# Mutations in a minibinder against a HEAT repeat protein

The target was a HEAT repeat domain-containing protein from a Betaproteobacteria bacterium.

Target sequence: MESEETLRWPTNLDRPAIEQRIAQARAIAEKNGWQELVPLLSGLEGKPAAEIAKKVMAALDWLQTQPEQRQFALQLQMVALNLKNLKK

Starting binder sequence: SSALELILKFFHKRQRKYLKDLVNDDEEEDDEEDEIAKAMVEFRAEMREEMEDEDEDVDLDVVLERFRERFKGREDIFEKFVSALFEFLRAN

In silico complex, binder last:
């Protein structure tokens, strides 16, 4: 059984998949007590791409100052690559 | 202080620009910028897996060789990446 070649880092996620990844990131931030991130990643379902991009950009700016959270920042950077898919 | 810190700052600045274009413009950028952005995230993911020590540094020549291989057959994209990186390094 052979599977199709898949992207190492998906760049074609649709809106539900993007929102699920953001919700997962928010849950991780809540569990770890990262209070600067929780409001930025909250309430984004159904929002315009520009608003989501603004919040993700602010989250990544904060994460740039947090070297111990580089693995988590990478996951959010992957989500950021997909945000242009939210445009209609 | 290190080459790694500068490269990560460069990647962050490029991703910020990518997101800011999305916030302001809503226009589709060319596919060369998309490929550079993807390659930067891939490189960062590979570095995190390969580096056991947070204090490890990276050689700029290793970075350039990694991106040359990533863009093999697309030297125009590689040259665009190199030009942007060296412009950033001159400013910092």
């Amino acid at each position: 059984m052979e599977s199709e070649e898949t992207l190492r880092w998906p760049t074609n996620l649709d809106r539900p998949a993007i929102e699920q990844r953001i919700a997962q990131a928010r849950a991780i931030a809540e569990k770890n007590g990262w209070q600067e991130l929780v409001p930025l990643l909250s309430g984004l379902e159904g929002k315009p791409a520009a608003e989501i991009a603004k919040k993700v950009m602010a989250a990544l700016d904060w994460l740039q100052t947090q070297p111990e959270q580089r693995q988590f920042a990478l996951q959010l950077q992957m989500v950021a690559l997909n945000l242009k898919n939210l445009k209609k | 202080s290190s080459a790694l810190e500068l490269i990560l700052k460069f990647f962050h600045k490029r991703q910020r620009k990518y997101l800011k274009d999305l916030v302001n413009d809503d226009e589709e950028e060319d596919d060369e910028e998309d490929e550079i952005a993807k390659a930067m995230v891939e490189f960062r993911a590979e570095m995190r897996e390969e580096m056991e020590d947070e204090d490890e540094d990276v050689d700029l020549d290793v970075v350039l060789e990694r991106f040359r291989e990533r863009f093999k057959g697309r030297e125009d994209i590689f040259e665009k990446f190199v030009s942007a990186l060296f412009e950033f390094l001159r400013a910092n």

All structures and outcomes here were computed rather than measured, so real binding may differ.

Design 1. K9I/R16Q/R44F was applied to the starting binder, in which Lys9 grazed target Gln64 and Arg16 lay against target Met57 while salt-bridging Asp61. Binder Arg44 touched target Leu74 and hydrogen-bonded to Gln77, close to the like-charged Arg70. Predicted affinity fell. Gln16 kept contact with target Met57 but lost the salt bridge, Phe44 touched only target Leu74, and binder His12 lost its hydrogen bond to target Asp61. These polar losses probably outweighed any relief from charge repulsion.

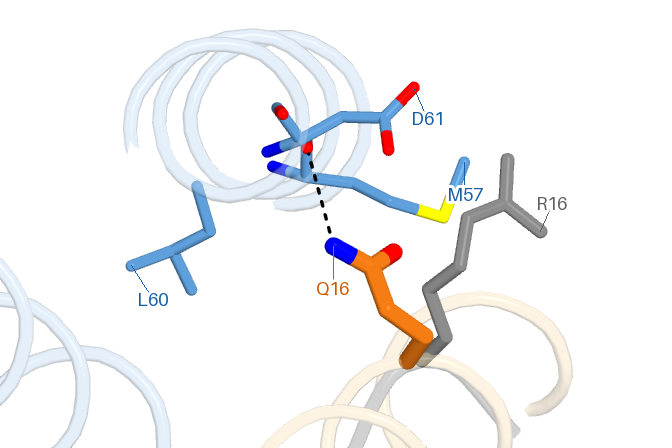
R16Q is shown with target Met57, Leu60 and Asp61, with the old side chain gray, the new one orange and target residues blue. The close-ups each come from a single predicted structure, whose polar contacts are dashed; some don't hold up in repeat predictions, and the text doesn't count them.

Design 2. Q15L/D34S/E42K replaced the starting binder's Gln15, hydrogen-bonded to target Gln77; Asp34, paired with target Lys84; and Glu42, resting on target Trp9. Predicted binding was weaker. Leu15 spread across target Met57, Gln77, Ala80 and Leu81, while Ser34 and Lys42 made no lasting contact. The added nonpolar packing apparently did not repay the lost hydrogen bonds and salt bridge.

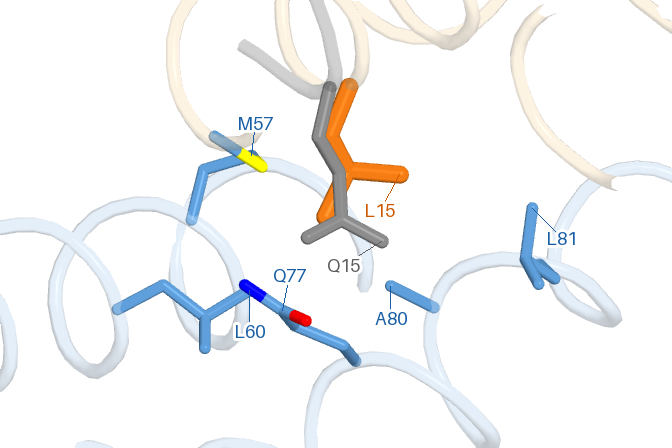
Q15L is shown among target Met57, Leu60, Gln77, Ala80 and Leu81.

Design 3. In H12N/K20I/R48I, the binder gave up His12, which touched target Leu60 and Gln64 and hydrogen-bonded to Asp61. Lys20 had only brushed target Met57, and Arg48 had leaned on target Arg70. Predicted affinity fell sharply, and the binder could not be placed reliably. Asparagine may be too small to cover the histidine's patch, but there were no new contacts to confirm this.

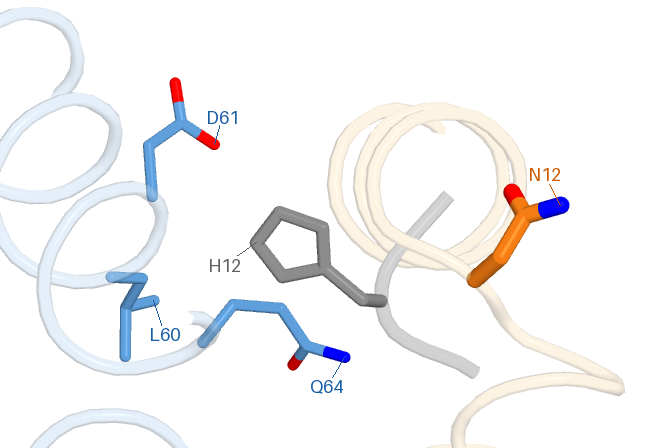
H12N is shown beside target Leu60, Asp61 and Gln64.

Design 4. Q15K/L22I altered the binder's first helix at Gln15, the partner of target Gln77, and Leu22, seated among target Ala53, Leu83, Lys84 and Lys87. The result was much weaker predicted binding, with no trustworthy arrangement of the complex. A charged lysine may suit a site held by a neutral amide poorly, though isoleucine's different branching could also have mattered.

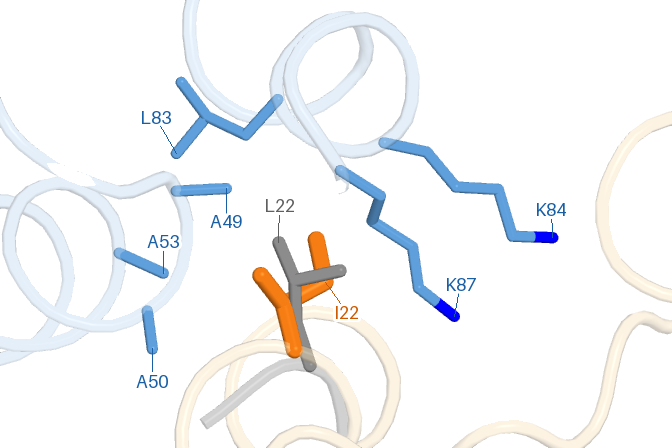
L22I is shown with nearby target residues, including Ala53, Leu83, Lys84 and Lys87.

Design 5. L19M/L22Y/E42Y changed binder Leu19, which nestled against target Val56, Met57 and Ala80, together with Leu22 by target Leu83 and Glu42 on target Trp9. Predicted affinity dropped steeply. The binding geometry was uncertain, so crowding by the large tyrosine at binder position 22 is only one possible cause.

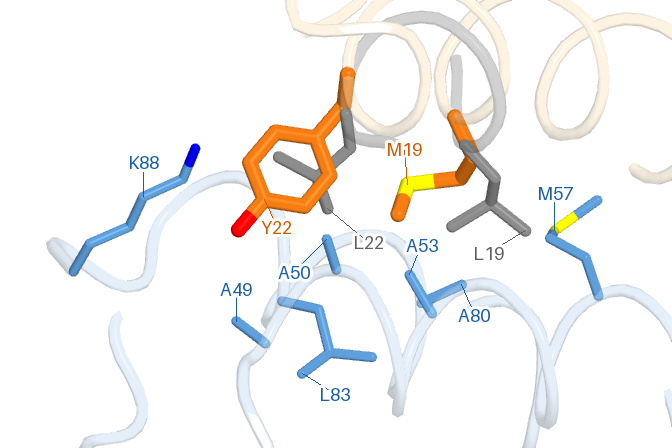
L22Y and L19M are shown near target Ala53, Met57, Ala80 and Leu83.

Design 6. L19M/D34N/R48N replaced binder Leu19 in its nonpolar patch, Asp34 opposite target Lys84, and Arg48 beside target Arg70. Binding was predicted to be weaker than for the start, which remained the best design so far. Met19 additionally reached target Ala53 and Leu83, but both asparagines only skimmed the target, and binder Gln15 lost its bond to the backbone of target Gln77. Once more, broader packing seemed not to offset lost polar links.

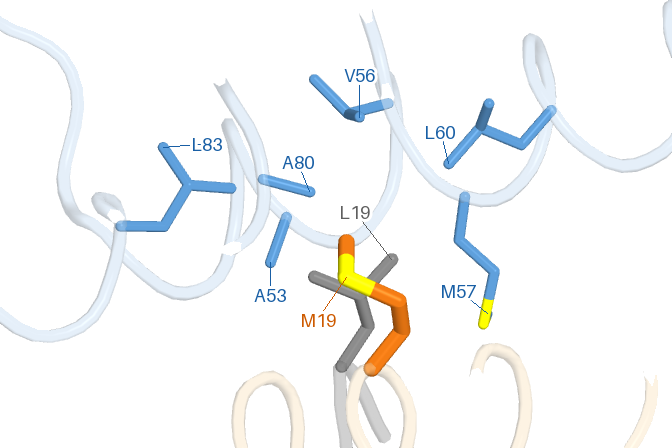
L19M is shown with target Ala53, Val56, Met57, Leu60, Ala80 and Leu83.

Design 7. R44Q/S83G changed binder Arg44, which contacted target Leu74 and Gln77 near Arg70, and binder Ser83, in the fourth helix without a stable target contact. Predicted affinity rose, making this the best design so far, and both mutations were carried forward. Gln44 kept the hydrogen bond to target Gln77, while Gly83 remained out of contact. Removing a positive charge near target Arg70 while preserving that bond, which phenylalanine could not do, was the likely benefit, although the two mutations were not separated.

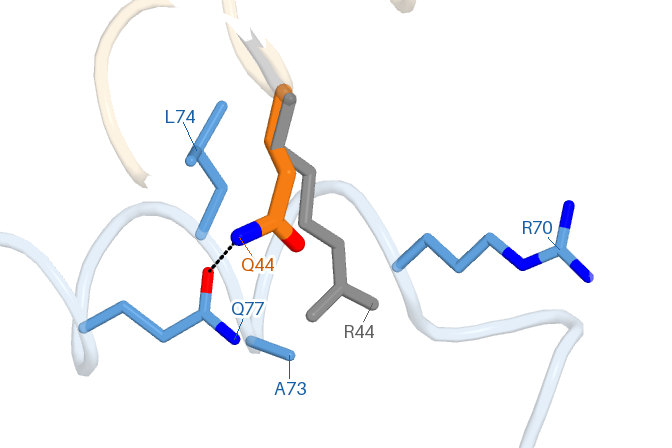
R44Q is shown with target Arg70, Ala73, Leu74 and Gln77.

Design 8. R16K/D34Y/V41K replaced binder Arg16 and Asp34, the partners of target Asp61 and Lys84, plus binder Val41, which touched target Trp9, Gln77 and Leu81. Predicted binding was far weaker than for design 7. Lys16 preserved its salt bridge, but Tyr34 merely lay against target Leu81 and Lys84. Lys41 hydrogen-bonded to target Gln77, and binder Gln44 ceased to. Losing an ion pair and putting a charge in a largely nonpolar site were both plausible costs.

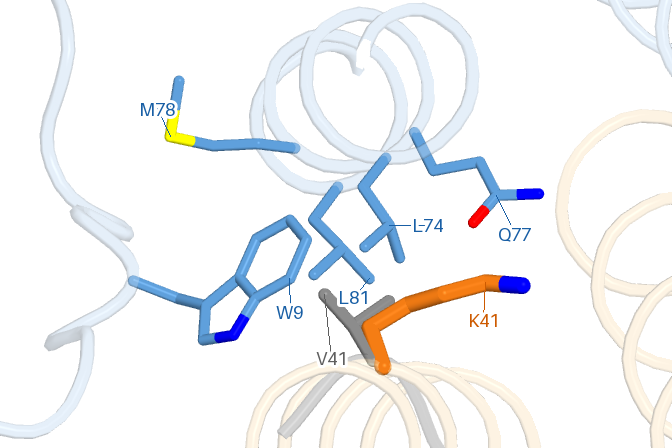
V41K is shown among target Trp9, Leu74, Gln77, Met78 and Leu81.

Design 9. R16D/Q44R/E54T reversed the charge of binder Arg16, paired with target Asp61, and restored arginine where Gln44 bonded to target Gln77. The binder's loop residue Glu54 had no regular partner. There was a large fall in predicted affinity, and no dependable complex emerged. In the earlier geometry, Asp16 would face target Asp61 and Arg44 would approach target Arg70, suggesting repulsion at both sites.

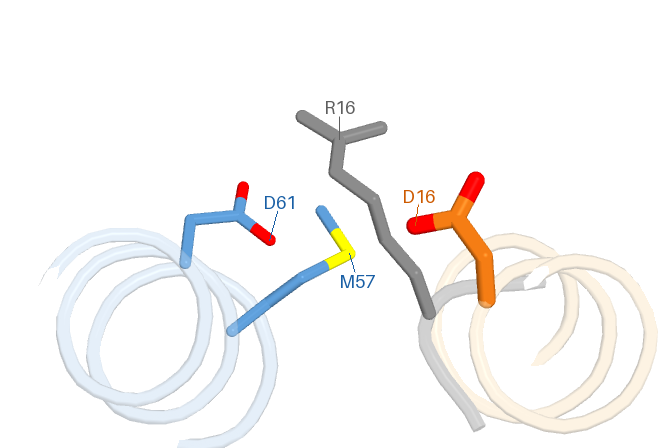
R16D is shown beside target Met57 and Asp61.

Design 10. L8M/Y18F/A45D changed binder Leu8, against target Arg70; Tyr18, grazing target Ala80, Leu81 and Lys84; and Ala45, on target Trp9. Predicted binding was stronger, and this replaced design 7 as the best design so far. Met8 stayed on target Arg70, Phe18 settled on target Leu81, and Asp45 touched target Trp9 and Leu74. Binder Leu19 also gained target Ala53, and Gln44 gained target Leu74. Closer packing along both helices may explain the gain, which cannot be assigned to one mutation.

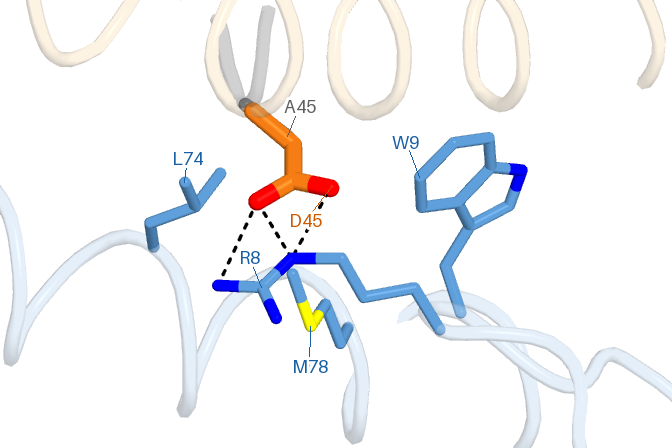
A45D is shown with target Arg8, Trp9, Leu74 and Met78.

Design 11. L22V/D34K/F67L shortened binder Leu22, among target Ala53, Leu83, Lys84 and Lys87, and reversed the charge of Asp34 opposite target Lys84. Binder Phe67, in the third helix, had no persistent target contact. Predicted affinity fell far below that of design 10. Val22 still fitted against target Ala53 and Leu83, but Lys34 traded the salt bridge for a hydrogen bond to target Asn85. Binder Asp25 also lost its bridge to target Lys87, so poorer charge matching was a likely cause.

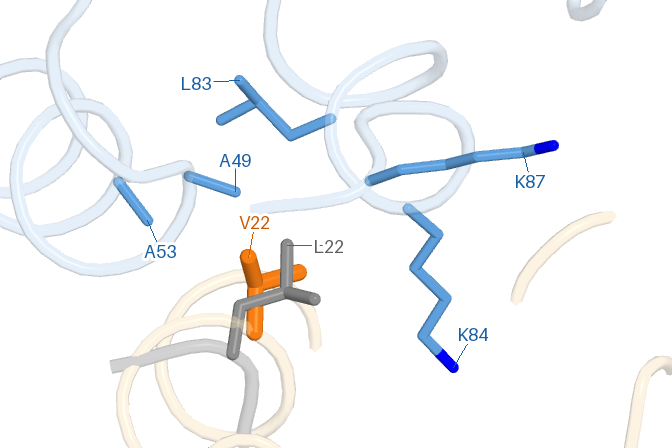
L22V is shown with target Ala49, Ala53, Leu83, Lys84 and Lys87.

Design 12. R16K/V23F/M51Y replaced binder Arg16, on target Met57 and Asp61; Val23, on target Ala53 and Lys54; and Met51, just reaching target Arg70. Much weaker binding was predicted. Lys16 held the salt bridge but no longer packed against target Asp61, Tyr51 found no partner, and Phe23 spread from target Ala49 and Ala50 to Leu86 and Lys87. The ring may have nudged the first helix out of place, since binder Gln15, Phe18 and Leu19 all lost contacts.

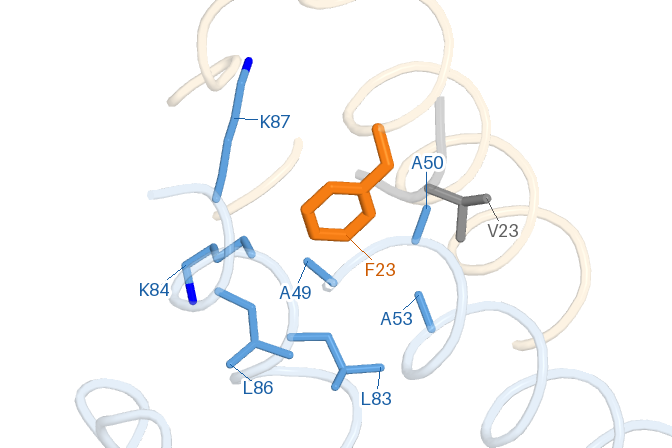
V23F is shown near target Ala49, Ala50, Ala53, Leu83, Leu86 and Lys87.

Design 13. F18V/L22V/V41I changed binder Phe18, on target Leu81; Leu22, between target Ala53 and Leu83; and Val41, against target Trp9, Leu74, Gln77 and Leu81. Predicted affinity rose over design 10, and all three mutations passed into the best design so far. Val18 made only light contact, Val22 met target Ala49, Ala53 and Leu83 and bonded through its backbone to Lys87, and Ile41 reached target Met78 in place of Leu74. Binder Lys38 and Asp45 gained hydrogen bonds to target Trp9. Together the mutations may have seated the second helix better. The presence of L22V here also suggested that it was not the main problem in design 11.

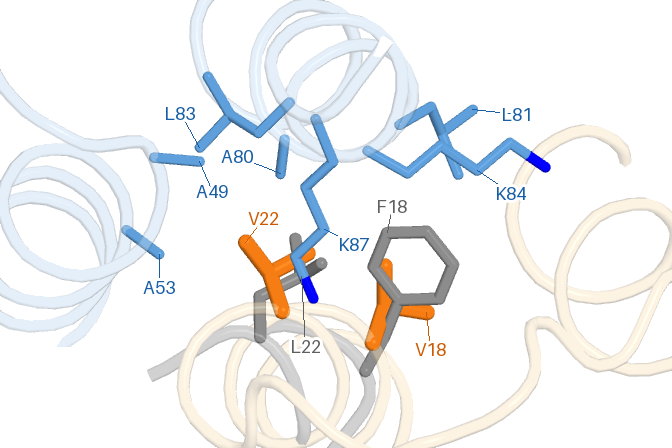
L22V and F18V are shown near target Ala49, Ala53, Ala80, Leu81, Leu83 and Lys87.

Design 14. D34K/I36V/R48F altered the binder's second helix, where Asp34 paired with target Lys84, Ile36 had no consistent target contact, and Arg48 now rested on target Gln71. Against design 13, predicted binding weakened greatly, and the binder's placement was unresolved. Repulsion between Lys34 and target Lys84 would agree with design 11, though the other mutations may have contributed.

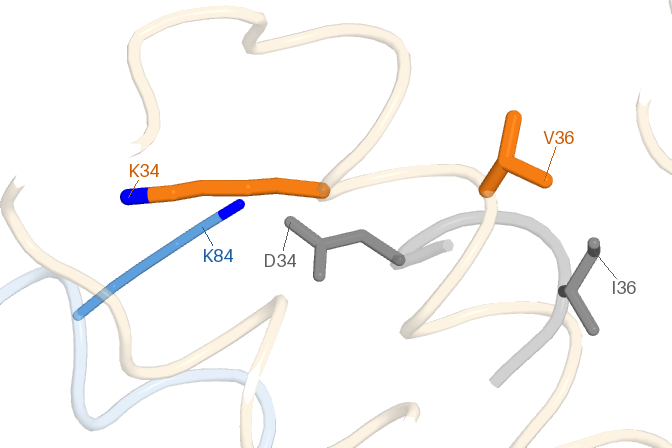
D34K and I36V are shown with target Lys84.

Design 15. Q15N/V18F/F67L shortened binder Gln15, hydrogen-bonded to the backbone of target Gln77, enlarged Val18, which skimmed target Ala80 and Leu81, and replaced the binder's noncontacting Phe67. Predicted affinity fell a long way. Asn15 touched target Gln77 and Leu81 without the hydrogen bond, Phe18 returned to target Leu81, and binder Val22 lost its bond to target Lys87. The shorter amide probably could not reach the target backbone.

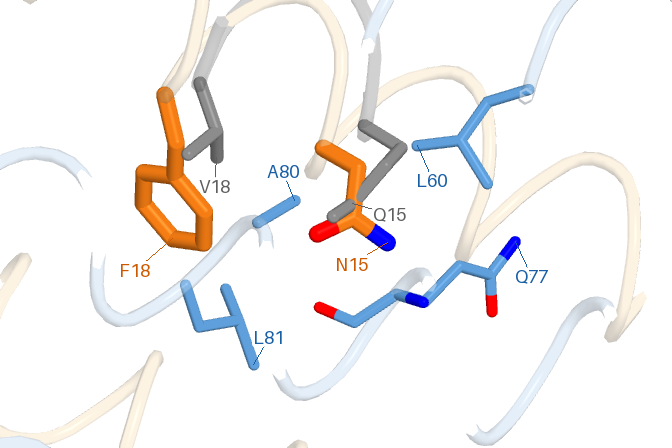
Q15N and V18F are shown with target Leu60, Gln77, Ala80 and Leu81.

Design 16. V23I/D34K enlarged binder Val23, next to target Ala53 and Lys54, and replaced Asp34, the partner of target Lys84. Predicted binding was far weaker, with no credible model of the complex. Like charges at target Lys84 were again a reasonable suspect, although the extra bulk at binder position 23 could not be excluded.

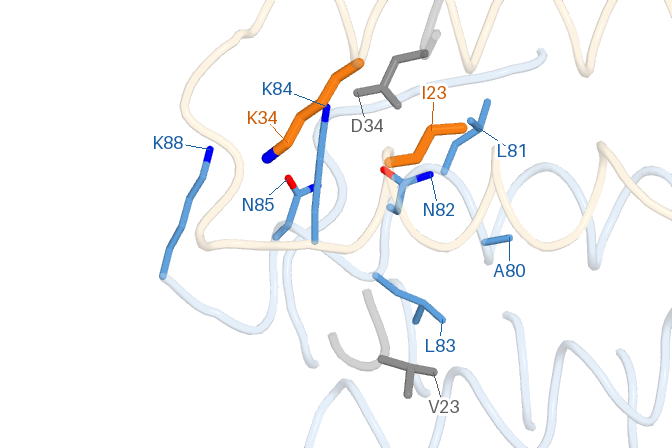
V23I and D34K are shown with target residues Ala80 through Asn85, and Lys88.

Design 17. L19F/E46A/R48K changed binder Leu19, enclosed by target Ala53, Val56, Met57 and Ala80; Glu46, without a stable partner; and Arg48, on target Gln71. A steep fall in predicted affinity followed. The binder shifted, with Phe19 lying on target Ala53, Lys54 and Met57, and Lys48 only brushing target Gln75. Binder Lys38 lost its bond to the backbone of target Trp9. The rigid ring probably did not fit the leucine's site.

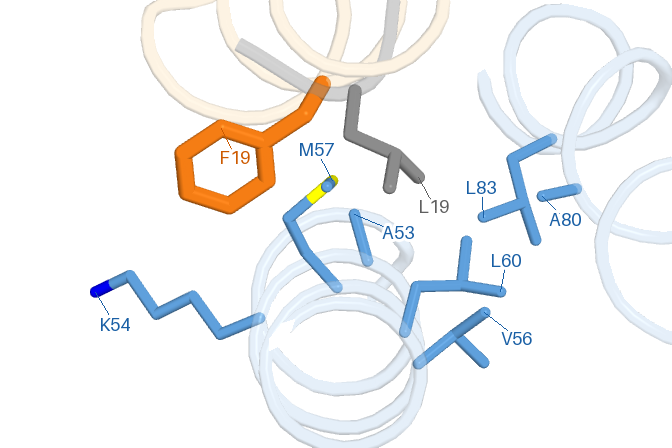
L19F is shown near target Ala53, Lys54, Val56, Met57 and Ala80.

Design 18. L19V/V22N/Q44E replaced binder Leu19 and Val22, both on the nonpolar surface around target Ala53, and Gln44, which touched target Leu74 and bonded to Gln77. Binding was predicted to be much weaker, and no reliable placement was found. Smaller or polar side chains may have left that surface poorly covered, while the effect of Glu44 could not be separated.

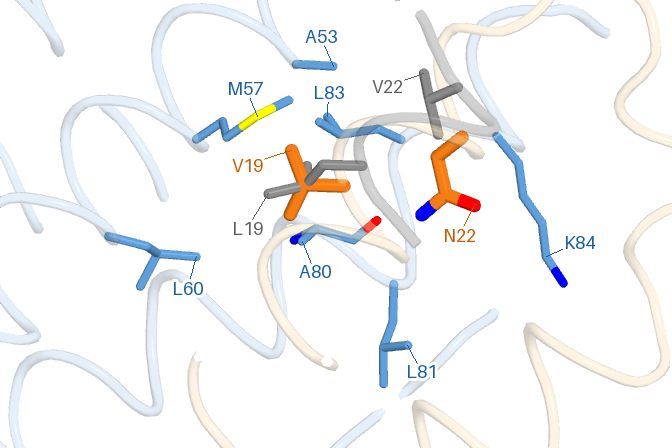
L19V and V22N are shown near target Ala53, Met57, Ala80 and Leu83.

Design 19. V18F/E42L changed two lightly engaged binder residues, Val18 near target Ala80 and Leu81, and Glu42 near target Trp9. Predicted affinity fell sharply. Phe18 pressed on target Leu81 and Lys84, and Leu42 on target Leu7 and Trp9, but binder Asp45 lost its salt bridge to target Arg8 and all its contact with Trp9. The new packing seems to have displaced more valuable interactions. Phe18 had been part of the gain in design 10, so any cost from it probably depended on its neighbors.

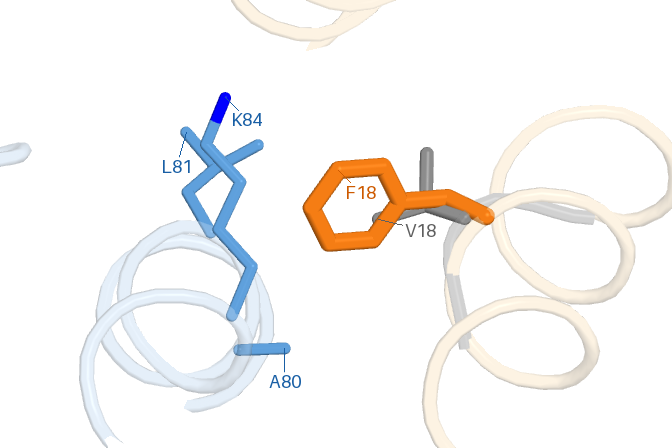
V18F is shown beside target Ala80, Leu81 and Lys84.

Design 13 was the best overall, carrying L8M/Y18V/L22V/V41I/R44Q/A45D/S83G. Its predicted binding was far stronger than that of the start, and its interface was modelled with confidence.

Final binder sequence: SSALELIMKFFHKRQRKVLKDVVNDDEEEDDEEDEIAKAMIEFQDEMREEMEDEDEDVDLDVVLERFRERFKGREDIFEKFVGALFEFLRAN

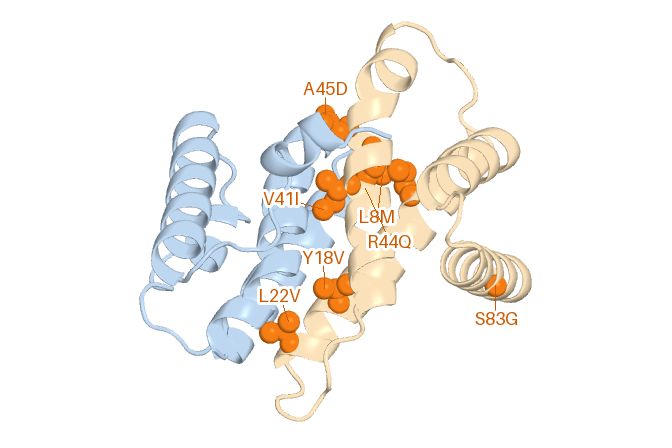
The whole final complex is shown with the target pale blue, the binder pale orange and side chains that differ from the start as orange spheres.

The predictions favor two binder helices with closely fitted nonpolar side chains bordered by matched polar groups, although mutations always came in combinations, so each preference is an inference. On the first helix, they favor Leu19 against target Val56, Met57 and Ala80, with compact valines at 22 and 23 around target Ala53. Binder His12 and Arg16 hold target Asp61, and Gln15 has the length to reach the backbone of target Gln77.

Further along the binder, the predictions favor acidic residues at 25, 34 and 45, facing target Lys87, Lys84 and Arg8 respectively. They also favor an aliphatic side chain at 41 between target Trp9, Met78 and Leu81, Lys38 against target Trp9, and a neutral hydrogen-bonding residue at 44 near target Arg70. They disfavor removing or reversing the charges at binder positions 16 and 34, placing aromatic rings at 19, 22 or 23, and adding nonpolar contact at the expense of established salt bridges and hydrogen bonds.